# Side-chain substitutions at the interface of a minibinder with a MobB domain protein

The target is a bacterial protein containing a molybdopterin-guanine dinucleotide biosynthesis protein B (MobB) domain, and the sequence used may represent only one domain of it. The binder is a 93-residue minibinder.

Target sequence: MEKLTNLLIVAGAGRNVGKTEFACRLIARISRQMEIYGLKVSAVHPDEAIYHGDHSTQLFTTNLYEESRSDLDKDTSRMLRAGAKKVYYLQGDDEQICTGFEEFQRRIPLSAPVVCESSSLWKYVRPGLLVLVKTATGETKPRSLEIAEHASLIVESDGLSGFSQLKSIAYSDVHGWLYGSGQPVHD

Starting binder sequence: MTKEFKLSTAEELLEAAEELKKIAKELPPEKREIYLRILKEMVGYARKGDEESIDLAKAFVGHLAKKFFKIKPDGKNGKLYIFTKSGTLIVDI

The two are predicted to dock like this:
Amino acid sequence: MEKLTNLLIVAGAGRNVGKTEFACRLIARISRQMEIYGLKVSAVHPDEAIYHGDHSTQLFTTNLYEESRSDLDKDTSRMLRAGAKKVYYLQGDDEQICTGFEEFQRRIPLSAPVVCESSSLWKYVRPGLLVLVKTATGETKPRSLEIAEHASLIVESDGLSGFSQLKSIAYSDVHGWLYGSGQPVHD
Amino acid sequence: MTKEFKLSTAEELLEAAEELKKIAKELPPEKREIYLRILKEMVGYARKGDEESIDLAKAFVGHLAKKFFKIKPDGKNGKLYIFTKSGTLIVDI
């Protein structure tokens, strides 16, 4: 499976662990330099028919939607407030996620940086970076151990301070998302 | 009256927040409630004080301006002009 170097996935070890807080801070920093795109992917199983409002102007799948509201208390709205050029929401089963993600890729510029909030998407694609966010006090779930084995970095959130690892993440038009010594040398 | 804010530090962001709070009265009550809720978020990020939270607070100022007021961007100089009934606010973006 080919590595999507422009894709950064933020996964969480549980509910309310700080995924969106991490994603939004990264978006705000990168958006000063270049257009950045947001995505949220939610797995829904077993799924019934799901309606996301009027689909007549949608991206022409039932499962991929562009977020148009930047004033709501939801993750995709917060990503827009943080500076993302456009933000999309993708929801579905395994096949719908795969098809919807391909449509998402067609909707954004080639090699544009993407920050995706999802604990499930990593199973279907090879991201440039996989970030696992967890709390220092949260319980460890078997699923989060699996993600941790594949994660490029693990970030702890305490809700009080920022994320020191954010400074070590950069985006290059040539290499995509970079963490640590992969950044251009400034010295 | 014209006021300008660099938005480079927590103190500058909190000063801008005070001016942004004053102009909320120009908005209809329903939009004012939403505006003030987002402004409160911005203040929270500014008070955390770390560089990444300050960047996020700055992005929120730009968002509030673009969403709720008439603006004029000046990308050449890295500034955003915000036109209000009480005057013009200028912020670095």

The site on the target is largely helical and rich in arginine. Cys24, Ala28 and Ala82 offer small nonpolar side chains among Arg25, Arg29, Arg32, Arg78 and Arg81. A loop carrying Ser70 and Asp71 also contributes, as do Phe163 and Leu166. The binder meets this surface with its second and third helices.

Each candidate is made from the working design, the best variant up to that point, and compared with it. All structures described here, and all gains, losses and neutral effects, are computational estimates rather than measurements.

## The third helix against the helical face

Ala59Phe, in the binder's third helix, is predicted to be strongly deleterious relative to the starting design. The alanine rests against target Ala82, whereas the phenylalanine variant cannot be placed on the target with confidence. Such a close approach between helices probably leaves no room for a ring.

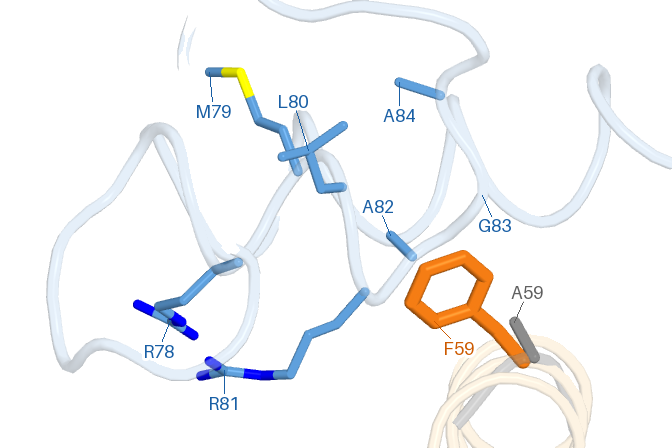
Ala59Phe overlaid on the earlier pose near target Arg81 and Ala82, with the old side chain in gray, the new one in orange and target residues in blue. Throughout, dashed lines are the polar contacts of just the one model drawn; the description keeps to bonds found in a majority of the models.

The charge reversal Glu52Lys also scores far below the starting design. Binder Glu52 lies against target Arg25 and Leu166, and with lysine there the complex has no reliable predicted arrangement. Repulsion from Arg25 is a plausible cause, although no contacts are available to confirm it.

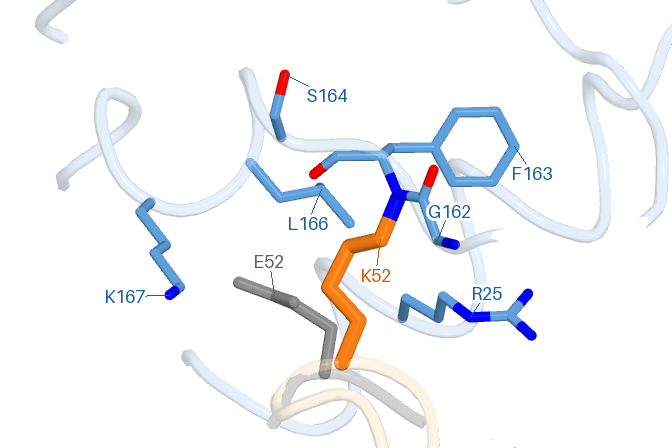
Glu52Lys overlaid on the earlier pose, with target Arg25, Phe163, Leu166 and Lys167.

## Around target Arg81

In the second helix, Glu41Asp is predicted to be neutral. Both acids form a salt bridge with target Arg81, so this pairing appears to tolerate a side chain shorter by one methylene. New contacts elsewhere, including a salt bridge from binder Glu52 to target Arg25, bring no net advantage, and the starting design is retained.

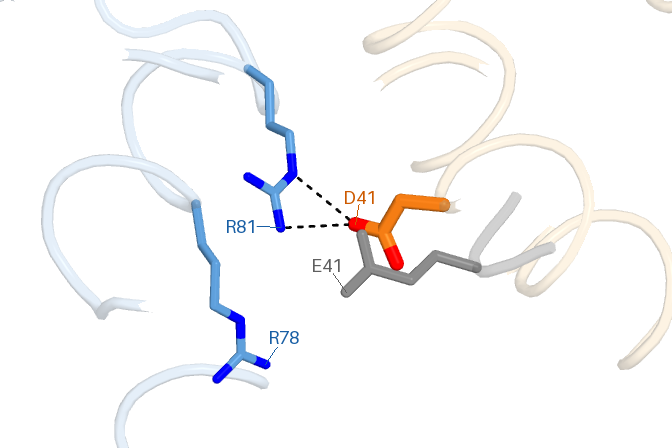
Glu41Asp beside target Arg78 and Arg81.

The Phe60Met candidate is a far better predicted binder and becomes the working design. Phenylalanine at this third-helix position touches target Arg81 and Ala82, while methionine touches only Arg81. Binder Tyr45 also loses its hydrogen bond to target Glu21, and binder Ala59 its contact with Ala82. These losses do not explain the gain, though a slim, flexible side chain may settle along the arginine more easily than a rigid ring.

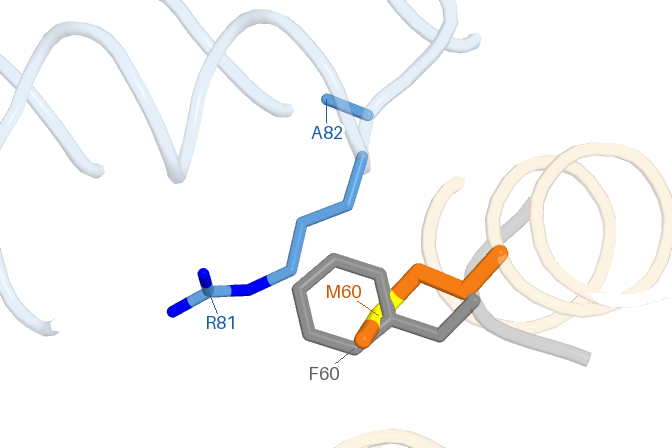
Phe60Met with target Arg81 and Ala82.

## Along the target helix from Cys24 to Arg32

Glu41Gln/Asp55Tyr is predicted to bind much worse than the new working design. Binder position 41 exchanges its salt bridge with target Arg81 for a hydrogen bond. In the third helix, position 55 gives up a salt bridge with target Arg32 and instead leans on Arg29 and Arg32. Removing acids that face a basic surface may be costly, but the effects of the two substitutions cannot be separated.

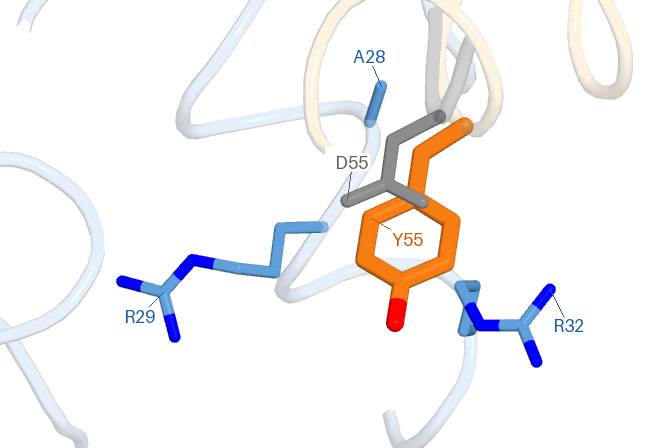
Asp55Tyr with target Ala28, Arg29 and Arg32.

Asp55Gly/Ala59Val scores below the working design. Beforehand, binder Asp55 pairs with target Arg32 and Ala59 sits against target Ala28. The variant adopts a different pose, in which Gly55 only grazes target Arg29 and Lys167, and Val59 meets Ser168, Ile169 and Ala170. The lost charge, the low helix propensity of glycine or the added bulk of valine could each disfavor the original arrangement.

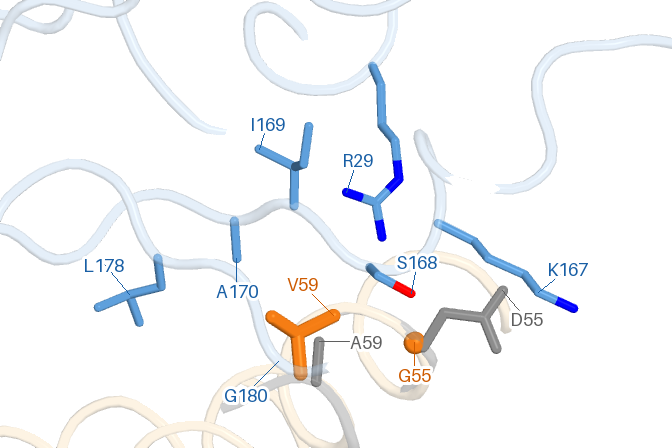
Asp55Gly/Ala59Val with the old binder overlaid on the new pose, near target Arg29 and Lys167 to Ala170.

Leu56Phe, also in the third helix, gives a far poorer predicted binder. The leucine covers the nonpolar patch of target Cys24, Ala28 and Ala82, and its replacement leaves the binder's placement uncertain. Since both side chains are hydrophobic, size or shape is the likelier difficulty.

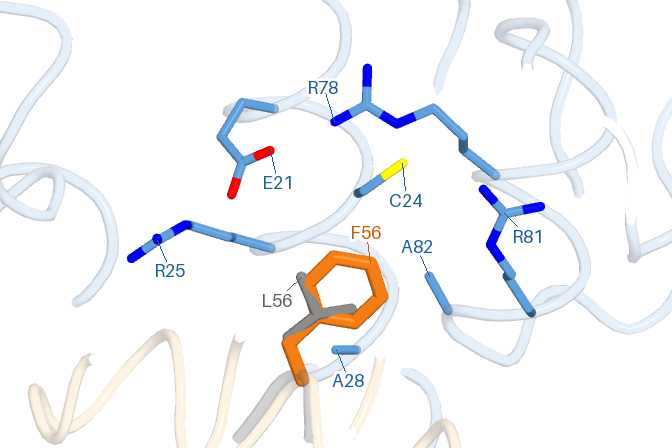
Leu56Phe with target Cys24, Arg25, Ala28 and Ala82.

Glu52Asp is predicted to be beneficial and joins Met60 in the working design. The aspartate preserves the contacts with target Arg25 and Leu166 and adds a hydrogen bond to the backbone of target Phe163. The shorter side chain seems to position its carboxylate better for that loop while, unlike lysine, keeping a charge suited to Arg25.

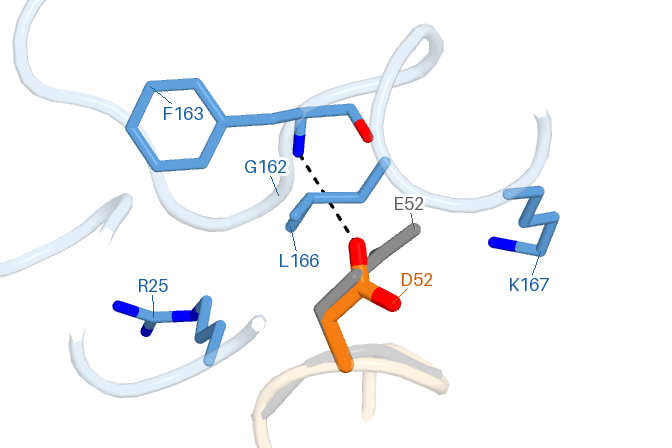
Glu52Asp among target Arg25, Phe163 and Leu166.

With Lys58Arg, further along the third helix, the design is predicted to bind better, and the substitution is carried forward. Either residue places a positive charge near target Arg32, but arginine also lies against it. Flat guanidinium groups can stack despite their like charge, which may contribute here. Elsewhere, binder Leu56 gains contact with target Arg25, and binder Asp55 loses its salt bridge to Arg32.

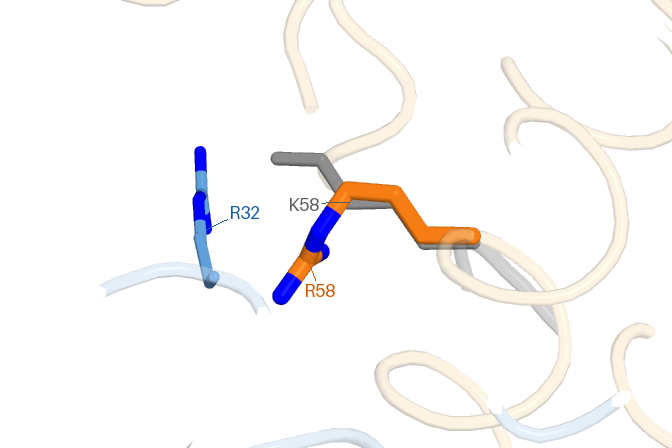
Lys58Arg next to target Arg32.

At the same position, Arg58Val scores below the working design. Valine scarcely reaches target Arg32, and binder Leu56 loses contact with target Cys24 and Arg25. New polar interactions, such as a salt bridge from binder Asp50 to Arg25, do not compensate. This suggests that close contact with Arg32 is worth more than relief from charge repulsion.

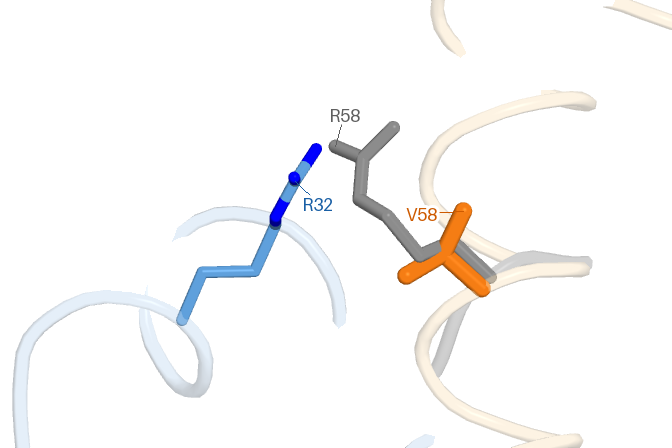
Arg58Val next to target Arg32.

Ala59Trp is predicted to be strongly deleterious. In the working design, the alanine's methyl group fits against target Ala28 and Ala82; with tryptophan, no dependable placement emerges. As with phenylalanine at this position, the simplest inference is that a large side chain holds the helices apart.

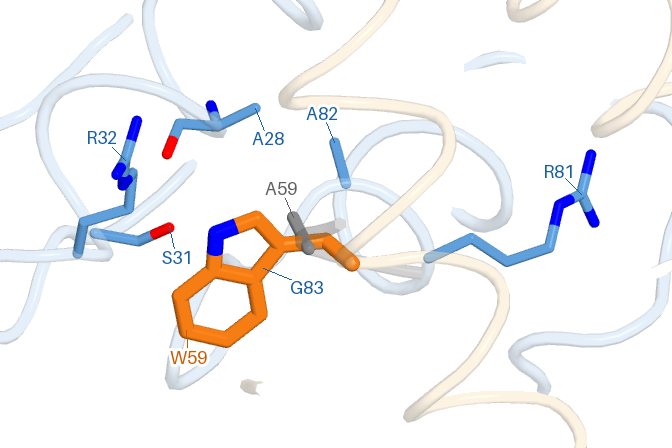
Ala59Trp with target Ala28, Arg32 and Ala82.

Leu56Phe, now made in the presence of Asp52 and Arg58, is predicted to bind worse. The ring keeps the leucine's contacts with target Cys24 and Ala82 but loses those with Arg25 and Ala28. Although binder Tyr45 gains hydrogen bonds to target Glu21 and Arg78, the ring again seems a poorer match for the patch.

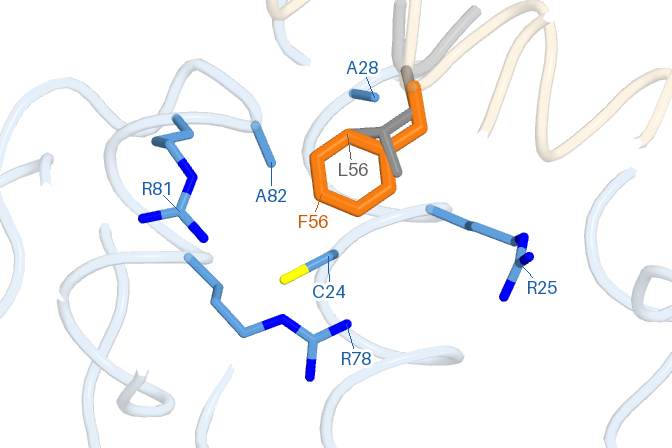
Leu56Phe amid target Cys24, Arg25, Ala28, Arg78 and Ala82.

Leu56Val scores about level with the working design, which keeps its leucine. Valine stays against target Arg25 and Ala28 but no longer reaches Cys24 or Ala82. The position thus appears to accept a smaller aliphatic side chain more readily than a larger aromatic one.

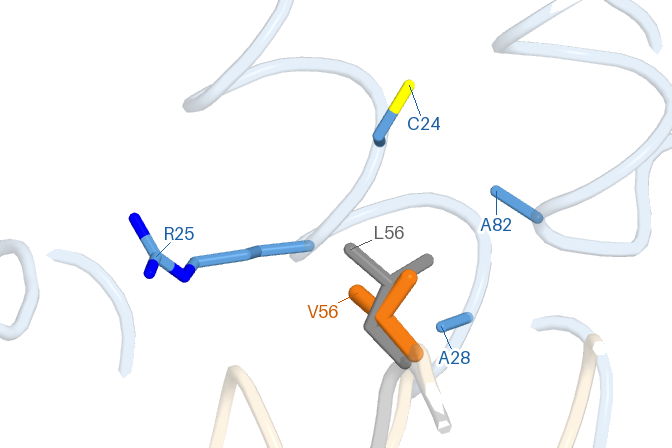
Leu56Val facing target Cys24, Arg25, Ala28 and Ala82.

## The target loops and the helical face between them

In the second helix, Ile34Arg/Ile38Tyr yields a far poorer predicted binder. Both isoleucines touch target Asp71, and Ile38 also touches Arg81. The new residues keep these contacts, while Arg34 adds a salt bridge to Asp71 and Tyr38 hydrogen bonds to the backbone of target Asp71 and Leu72. However, Arg34 also approaches the like charge of target Arg69. Repulsion or crowding may outweigh the new bonds, but neither substitution can be singled out.

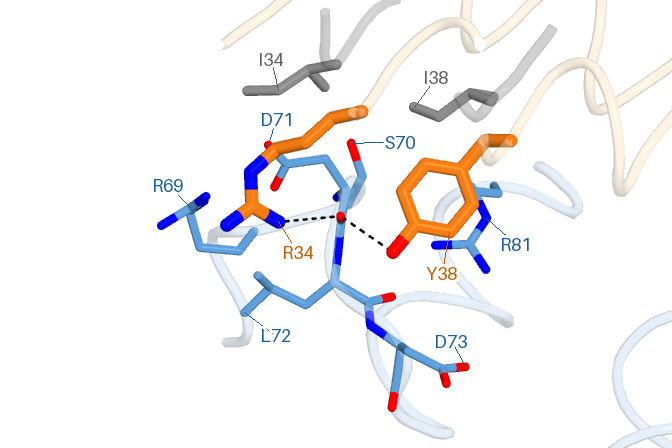
Ile34Arg/Ile38Tyr with target Arg69, Asp71, Leu72 and Arg81.

Asp50Leu/Arg58Glu falls far below the working design in predicted binding. Asp50, in a binder loop, only brushes target Gly162, whereas leucine rests on Ser161. Glu58 replaces the contact between arginines with a salt bridge to target Arg32, and binder Asp52 and Asp55 gain salt bridges as well. Against this, target Arg25 loses its hydrogen bond from binder Ser53 and its contact with Leu56. Either substitution could be responsible, and better charge pairing evidently does not ensure a better prediction.

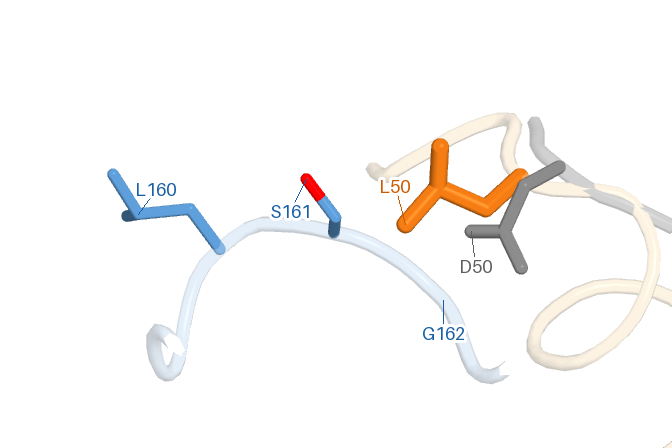
Asp50Leu beside target Leu160, Ser161 and Gly162.

Glu41Tyr/Asp55Ile is predicted to be beneficial, and both substitutions enter the working design. Tyr41 gives up the salt bridge to target Arg81, but lies against Arg81 and Asp71 and hydrogen bonds to the Asp71 backbone. Binder Asp55, by now in only marginal contact with target Ala28 and Arg29, becomes an isoleucine that sits against both. Added nonpolar contact plausibly helps, although the share of each position is unknown. Unlike Glu41Gln/Asp55Tyr, this pair removes Asp55 when it no longer forms a salt bridge.

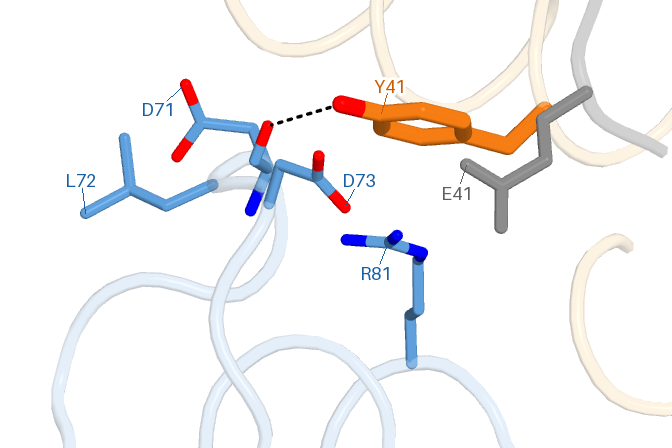
Glu41Tyr with target Asp71, Leu72, Asp73 and Arg81.

On this background, Leu56Phe is predicted to bind much worse. Leucine and phenylalanine both touch target Cys24, Ala28 and Ala82, so the contacts do not account for the loss. The consistent direction of the effect across backgrounds nevertheless suggests that the ring fits poorly.

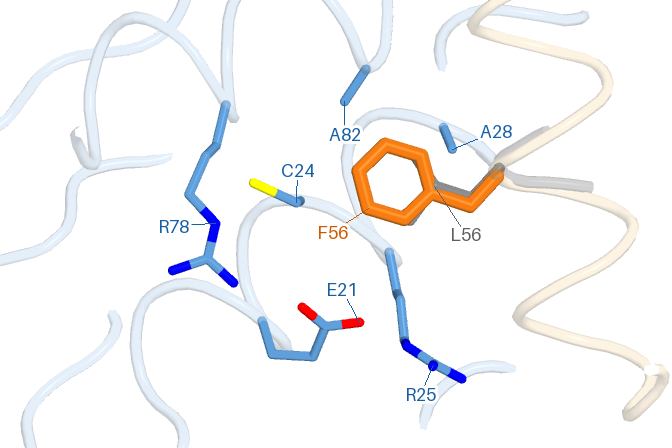
Leu56Phe with target Glu21, Cys24, Ala28 and Ala82.

Ile34Thr is predicted to be neutral and is not adopted. Threonine touches target Asp71 just as isoleucine does. Both are branched at the beta carbon, and that shared shape may be enough beside this polar loop.

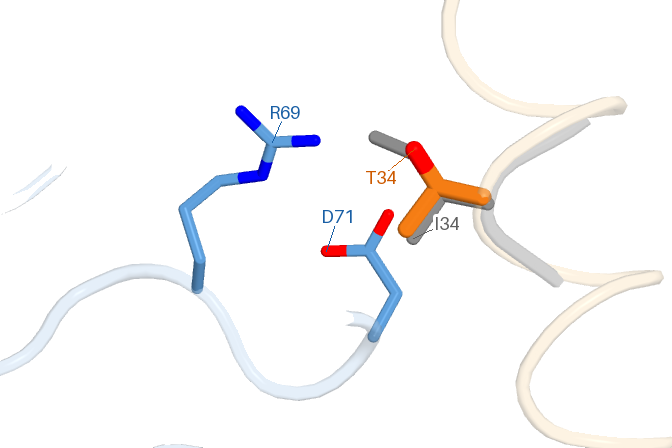
Ile34Thr near target Arg69 and Asp71.

## The interface as a whole

The best design of the series carries Glu41Tyr/Glu52Asp/Asp55Ile/Lys58Arg/Phe60Met. It is predicted to bind far better than the starting design, and its interface is modelled with confidence.

Final binder sequence: MTKEFKLSTAEELLEAAEELKKIAKELPPEKREIYLRILKYMVGYARKGDEDSIILARAMVGHLAKKFFKIKPDGKNGKLYIFTKSGTLIVDI

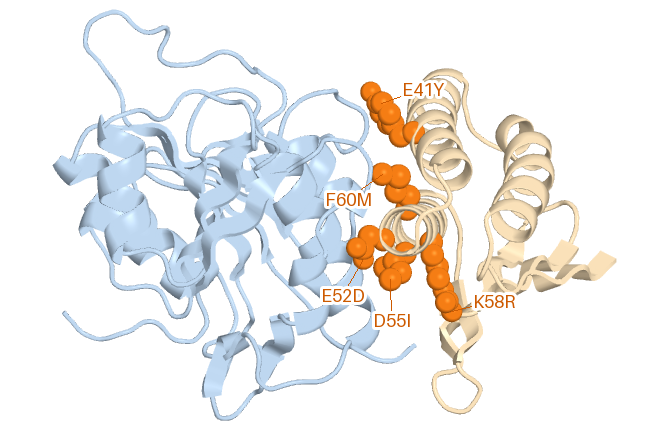
The final complex, with the target in pale blue, the binder in pale orange and side chains that differ from the start as orange spheres.

Against the target's nonpolar patch of Cys24, Ala28 and Ala82, the predictions favor aliphatic side chains of limited size: leucine or valine at binder position 56 and alanine at 59. Beside target Arg81, they prefer methionine to phenylalanine at 60. Tyrosine at 41 and isoleucine at 55 are favored as a pair, the former spanning target Asp71 and Arg81 and the latter covering Ala28 and Arg29.

Among charged residues, the predictions favor an arginine at binder position 58 that lies against target Arg32, and a short acid at 52. In the final model, Asp52 forms a salt bridge with target Arg29, and its hydrogen bond to Phe163 is no longer seen. Binder Asp50 and Ser53 engage target Arg25, while binder Tyr45 and His63 hydrogen bond to target Glu21 and Ser70, respectively, although none of these is varied alone. Binder Ile34 and Ile38 line the Asp71 loop, with threonine tolerated at 34.

The predictions disfavor aromatic rings at binder positions 56 and 59, lysine at 52 and valine at 58. They also disfavor Glu41Gln/Asp55Tyr, Asp55Gly/Ala59Val, Ile34Arg/Ile38Tyr and Asp50Leu/Arg58Glu as pairs. The last two add salt bridges and still score far lower, which suggests that even on this arginine-rich surface, charge pairing should not come at the expense of fit.